# Side-chain swaps in a minibinder for a Nocardia DUF3558 protein

Our target was a DUF3558 domain-containing protein from Nocardia.

Target sequence: MNRIATSVLAIALTVGLTAGCSPDEEPEATISLSELCIPWNDYLVNELHIDGVTGGTRDPRFKMEKGGSGHRTCTFNWAGSWGIAASLFEDRDSNLPPVERERVRTASANVRTGQGYKQVDGYGYPTWVLDRRPGAKEVSQVEVDVYVNDHIAGFNISQPATQPMTDEQLANTIRFTIALAEKLTR

Starting binder: MSFLEELMEHALKNPDKDDQKEFVKKYFEKRGIKLSNEELNKIVFNFPIYYQFYLHYVLPYELA

Predicted complex (target, then binder):
Amino acid sequence: MNRIATSVLAIALTVGLTAGCSPDEEPEATISLSELCIPWNDYLVNELHIDGVTGGTRDPRFKMEKGGSGHRTCTFNWAGSWGIAASLFEDRDSNLPPVERERVRTASANVRTGQGYKQVDGYGYPTWVLDRRPGAKEVSQVEVDVYVNDHIAGFNISQPATQPMTDEQLANTIRFTIALAEKLTR
Amino acid sequence: MSFLEELMEHALKNPDKDDQKEFVKKYFEKRGIKLSNEELNKIVFNFPIYYQFYLHYVLPYELA
């Protein structure tokens, strides 16, 4: 129960922890970590009433890869909780020729559908929701992706199964995700 | 193949979180490491950031 377990937890968690140790070495990007993470932290506390949110002002987990898509991710530790993540990254598919773009988008949608994601109308942007609240035993989880301005904005919110998001909270969170993504990608 | 890649491949075929926890538990038991339930939950419920990246930027190109 030693360095290997710590190393793999560090790989799964350290993509979040290691990046948190270097706040002033973010790669040059259109969107800074603070522009994503501060509004998310405020939303979590003020609108979702998640007390004890910590670590939410930086994206410690991902750096823009050379030659790849850039992305920003915020992680938040919730007291006695599993964690909350919010992300915003470029939709690399937007730069593909139309035929390849359609093929890749179709493959991605098929994978999401196979995982249990459902496309949800009414938000003005393509929205995919994976709702793991029904039947949850220990952890209630919702995962969302929204396509906004050639970017993918998303969140993963995990809470104790005794404290699931309400449908109203989920809808408001999706609207917040979109509004923030519109602001940051205009 | 790395642990994260193996977990992602498993999760694509097995979206149930209890099944994913058992996969992770067995993966580390083979290597002499016993993870707590809290550690298992943190891995399984927090890895989706890597999973979303893989789903959007790796797997579609492999499948297409």

Every structure and binding outcome here was predicted from a model of the interface, and none was measured.

## Round 1: P15Y/N41K

We began with P15Y/N41K, and predicted binding deteriorated relative to the parent sequence. The binder's loop residue P15 had touched target Q115 and hydrogen-bonded through its backbone to R132, while N41, in the third helix, lay against target W82 and V139. The variant could not be placed reliably, and neither swap could be singled out.

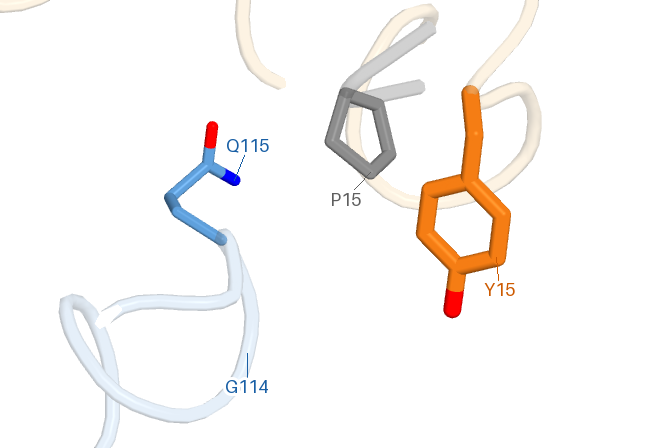
P15Y laid onto the earlier pose near G114 and Q115, with the old side chain gray, the new one orange and target residues blue. In every panel, a dashed line is a polar contact in that particular model; the description keeps to bonds found in a majority of the models.

## Round 2: G32P/K34M

For the G32P/K34M variant, the computed strength of binding shrank. Neither loop residue had steadily touched the target, and the new pose was uncertain, so contacts offered no explanation.

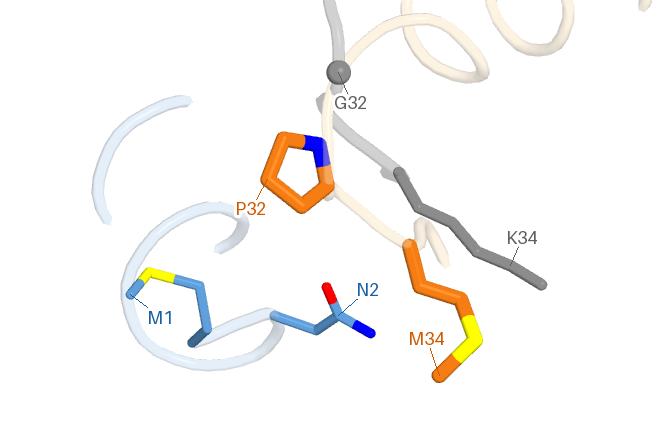
G32P/K34M with target M1 and N2.

## Round 3: P15G

In this model, P15G appeared to leave the binder worse at binding the target. No dependable pose emerged. Glycine loosens a backbone, and perhaps this version of the loop needed proline to hold it against target Q115 and R132.

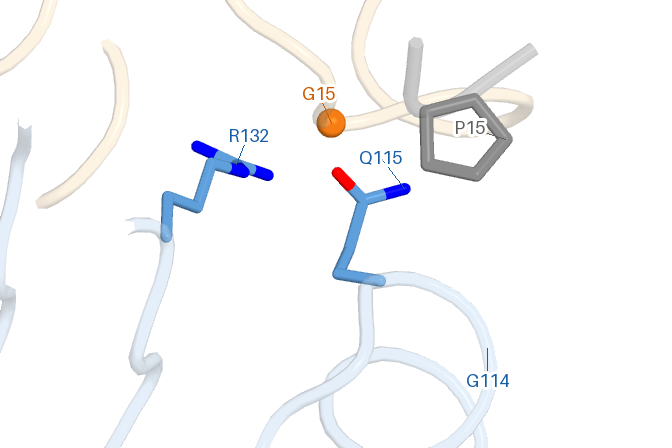
P15G with target G114, Q115 and R132.

## Round 4: N46Y

With N46Y, predicted binding fell below that of the parent sequence. N46, in the third helix, had hydrogen-bonded to the backbone of target W82. A bulky tyrosine may have been unable to reproduce that bond, though its position remained unresolved.

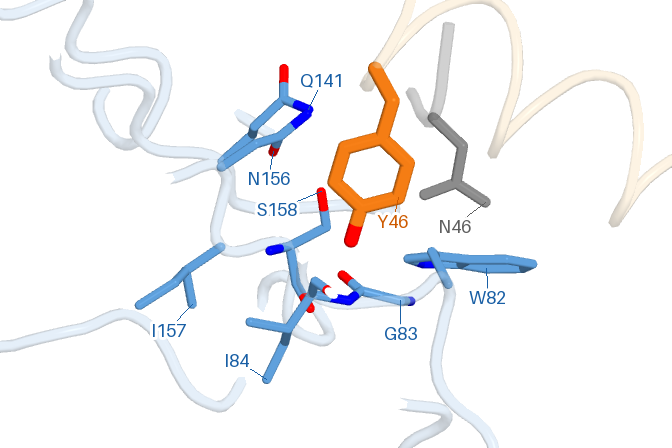
N46Y laid onto the earlier pose near target W82, G83 and I84.

## Round 5: K17E

For K17E, modelled binding weakened. K17, in the second helix, had sat against the like-charged target R132, so you might have expected an acid to help. The variant found no trustworthy pose, suggesting that charge alone did not govern this site.

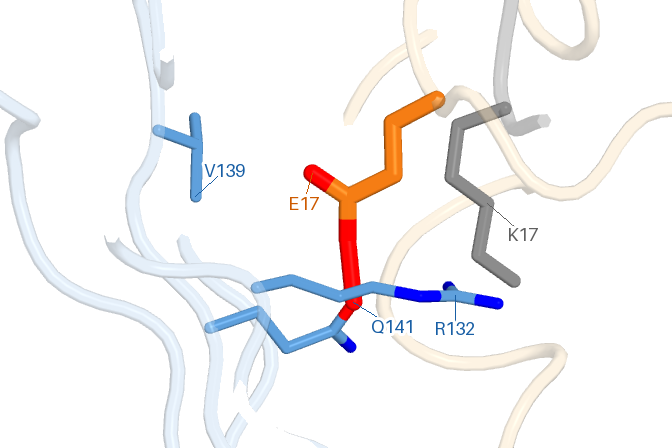
K17E with target R132, V139 and Q141.

## Round 6: K17F/K34E/N46D/L55A

In the model, K17F/K34E/N46D/L55A appeared to make a poorer binder. The swaps replaced K17 beside target R132, N46 at the W82 backbone, L55 against V111, and the noncontacting K34. Aspartate cannot donate asparagine's hydrogen bond, and alanine offers less hydrophobic surface than leucine, but without a reliable pose these remained only possible causes.

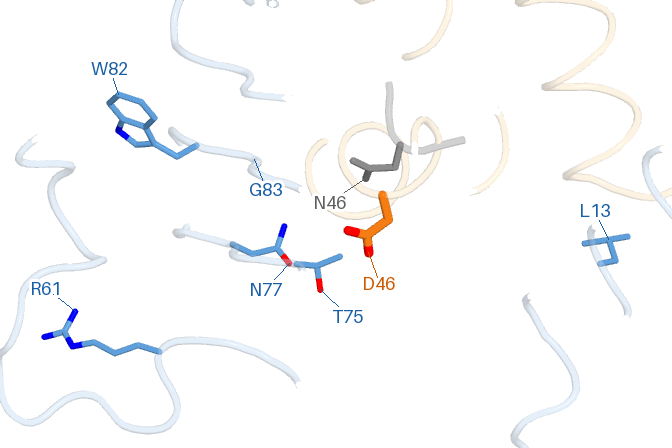
N46D with target T75, N77, W82 and G83.

## Round 7: Q52L

With Q52L, binding was predicted to deteriorate. Q52, in the third helix, had hydrogen-bonded to target D145. Leucine's side chain cannot do that, a plausible cost, although the new arrangement was uncertain.

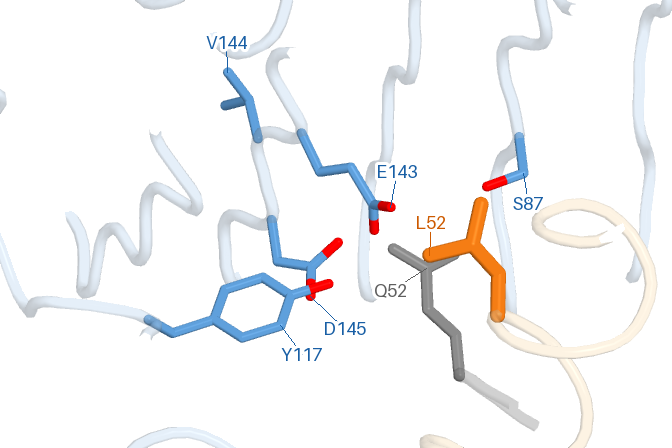
Q52L with target E143, V144 and D145.

## Round 8: P48S/Y57W

For the P48S/Y57W variant, the predicted strength of binding grew greatly, and it became the parent sequence. Both swaps lay in the third helix. P48 had rested against target E143 and N156, whereas serine hydrogen-bonded to Q141 and N156, also engaging N156 through its backbone. W57 kept tyrosine's contacts with target F89 and R92 but lost the hydrogen bond to the E90 backbone.

The pose also shifted. Binder P15 moved from target Q115 to R132, and binder K17 settled against V139 and Q141, escaping the like-charge pairing. New hydrogen bonds and a better seating may both have helped, but we could not divide the credit between the swaps.

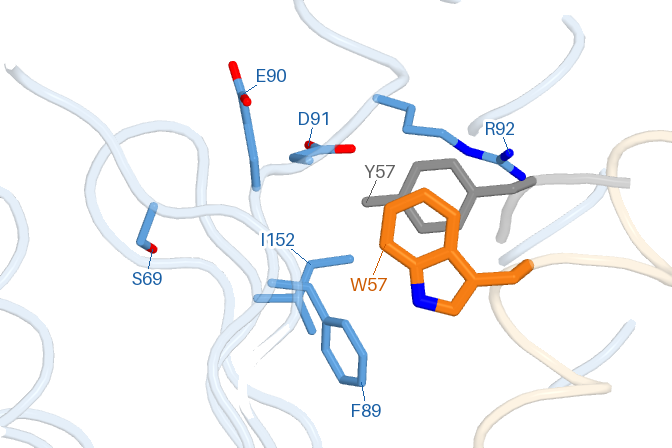
Y57W with target F89, E90 and R92.

## Round 9: D18Q/L59F

In this model, D18Q/L59F appeared to leave the binder far worse at binding, with no credible pose. D18, in the second helix, had hydrogen-bonded to the backbone of target K137, E138 and V139, despite sharing E138's charge. L59, in the third, had touched target V111. Either larger replacement might have disturbed a close fit.

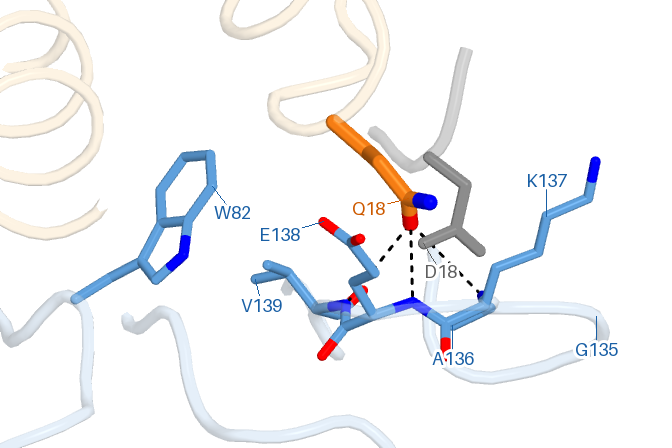
D18Q with target K137, E138 and V139.

## Round 10: E9K/K17Q/Q52R/E62K

With E9K/K17Q/Q52R/E62K, predicted binding improved, and all four swaps were carried forward. Q52 had already hydrogen-bonded to target D145, N156 and nearby backbone. Arginine brought a positive charge, forming a salt bridge with D145, hydrogen-bonding to S87 and N156, and lying along G154 and F155.

Binder Q17 kept lysine's contacts with target V139 and Q141 and added a hydrogen bond to Q141. Positions 9 and 62 made no steady contact before or after. The salt bridge was an attractive explanation, though this round did not isolate it.

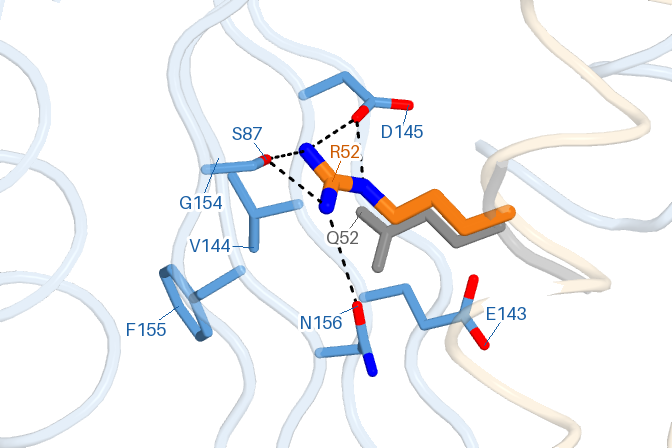
Q52R with target S87, D145 and N156.

## Round 11: P15G

For P15G on this background, computed binding strengthened, and the variant became the parent sequence. Glycine only grazed target R132, where proline had rested, and binder D16 took up that contact. Binder W57 also reached target H71, while S48 traded a side-chain hydrogen bond to N156 for a backbone one.

Remember that this same swap lost in round 3. With the pose shifted and neighboring residue 17 changed, flexibility may now have let the loop settle better.

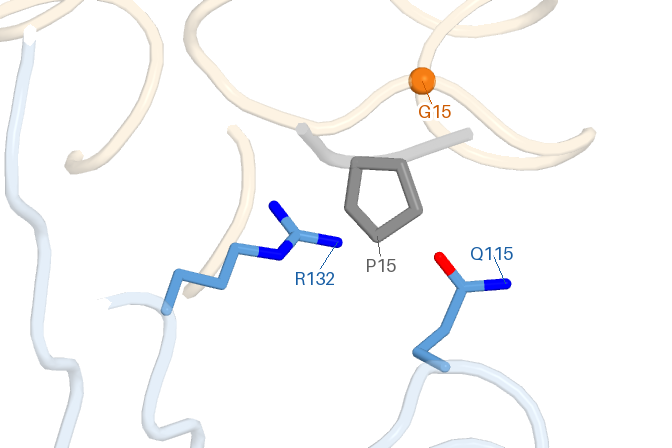
P15G with target Q115 and R132.

## Round 12: Q17F

In the model, Q17F appeared to make a much poorer binder. Glutamine had been hydrogen-bonding to the backbone of target R132 and V139. Phenylalanine still touched V139 and Q141 but lost both bonds, and binder F45, Y51 and R52 each lost a contact. The site seemed to need a suitably placed polar group more than hydrophobic bulk.

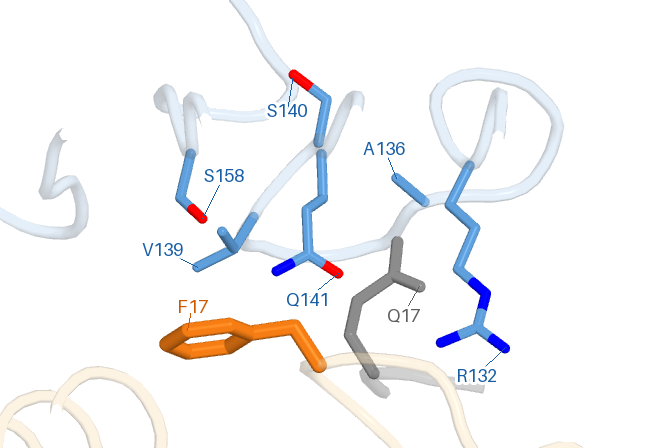
Q17F with target R132, V139 and Q141.

## Round 13: R52M

With R52M, predicted binding declined relative to the parent sequence. Methionine merely brushed target E143, V144, D145 and N156, giving up arginine's salt bridge and hydrogen bonds. Together with Q52L, this suggested that the site needed polar chemistry, and that a long side chain was not enough.

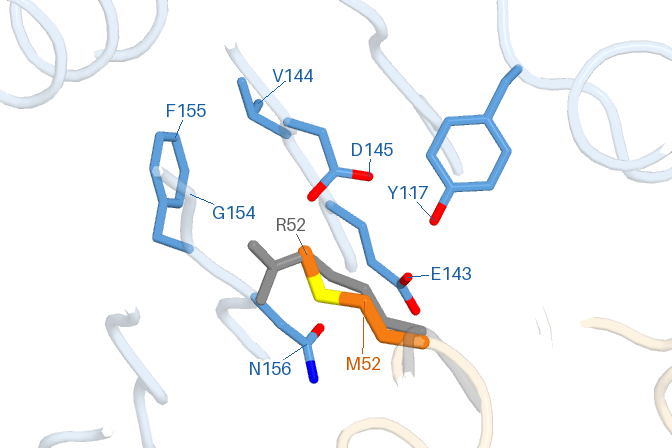
R52M with target V144, D145 and N156.

## Round 14: F3W/V44Y

For the F3W/V44Y variant, modelled binding dropped sharply, and its placement was unreliable. F3, in the first helix, had no steady target contact by then, and V44, in the third, only skimmed target Q141. Those contacts did not explain the loss, though the added bulk might have disrupted the binder's own fold.

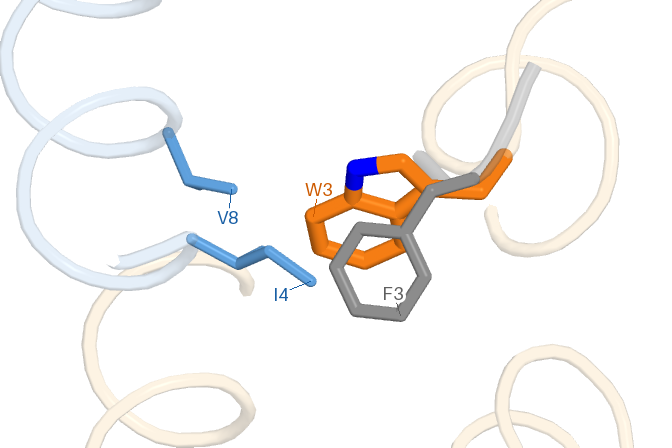
F3W with target I4 and V8.

## Round 15: Q17S/L35G/I43S/H56Y

In this model, Q17S/L35G/I43S/H56Y appeared to leave the binder far worse at binding. The shorter S17 hydrogen-bonded to target Q141 but lost glutamine's bonds to the R132 and V139 backbone. Y56 stayed against target I152 while exchanging histidine's hydrogen bond to R112 for one to D91. Binder L35 and I43 had little or no target contact, but removing hydrophobic side chains could have loosened the fold. No single swap could be blamed.

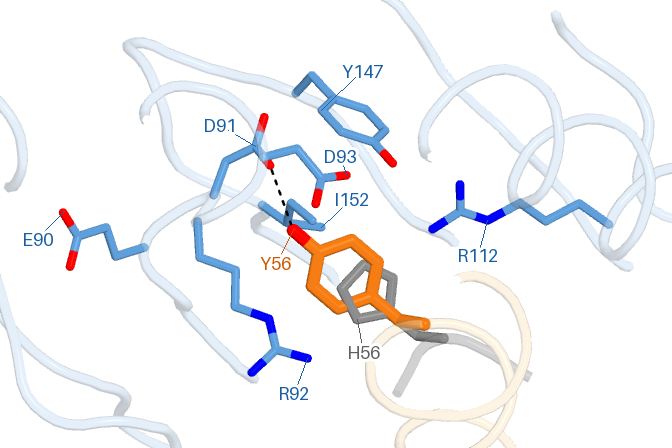
H56Y with target D91, R112 and I152.

## The resulting design

The best design came from round 11 and carried E9K/P15G/K17Q/P48S/Q52R/Y57W/E62K. Its interface was modelled with confidence, and it was predicted to bind far better than the starting design.

Final binder: MSFLEELMKHALKNGDQDDQKEFVKKYFEKRGIKLSNEELNKIVFNFSIYYRFYLHWVLPYKLA

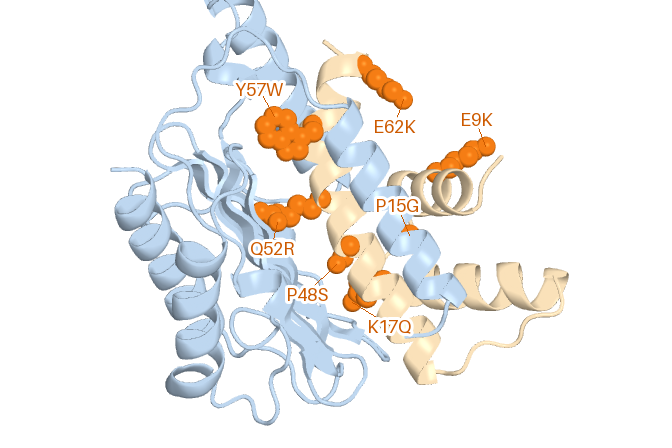
The final complex, with the target pale blue, the binder pale orange and side chains that differ from the start as orange spheres.

## What this target wants from a binder

So what did the predictions favor? On the binder's third helix, they favored arginine at 52, pairing with target D145 and hydrogen-bonding to S87 and N156. They also favored, as a pair, a small polar serine at 48 near target N156 and tryptophan at 57 against H71, F89 and R92. Around these, binder F45 covered target T75, G83 and I84, L55 and L59 met V111, and H56 hydrogen-bonded to R112, although none of those four was tested alone.

On the second helix, the predictions favored glutamine at 17 and retaining aspartate at 18, both reaching target backbone, with binder K21 forming a salt bridge to E138. Glycine at 15 was favored only after the surrounding interface had changed.

They argued against nonpolar side chains at 17 and 52, and against combining bulkier residues at 3 and 44 or at 18 and 59. Above all, they favored preserving well-placed hydrogen bonds to this target's strands and loops.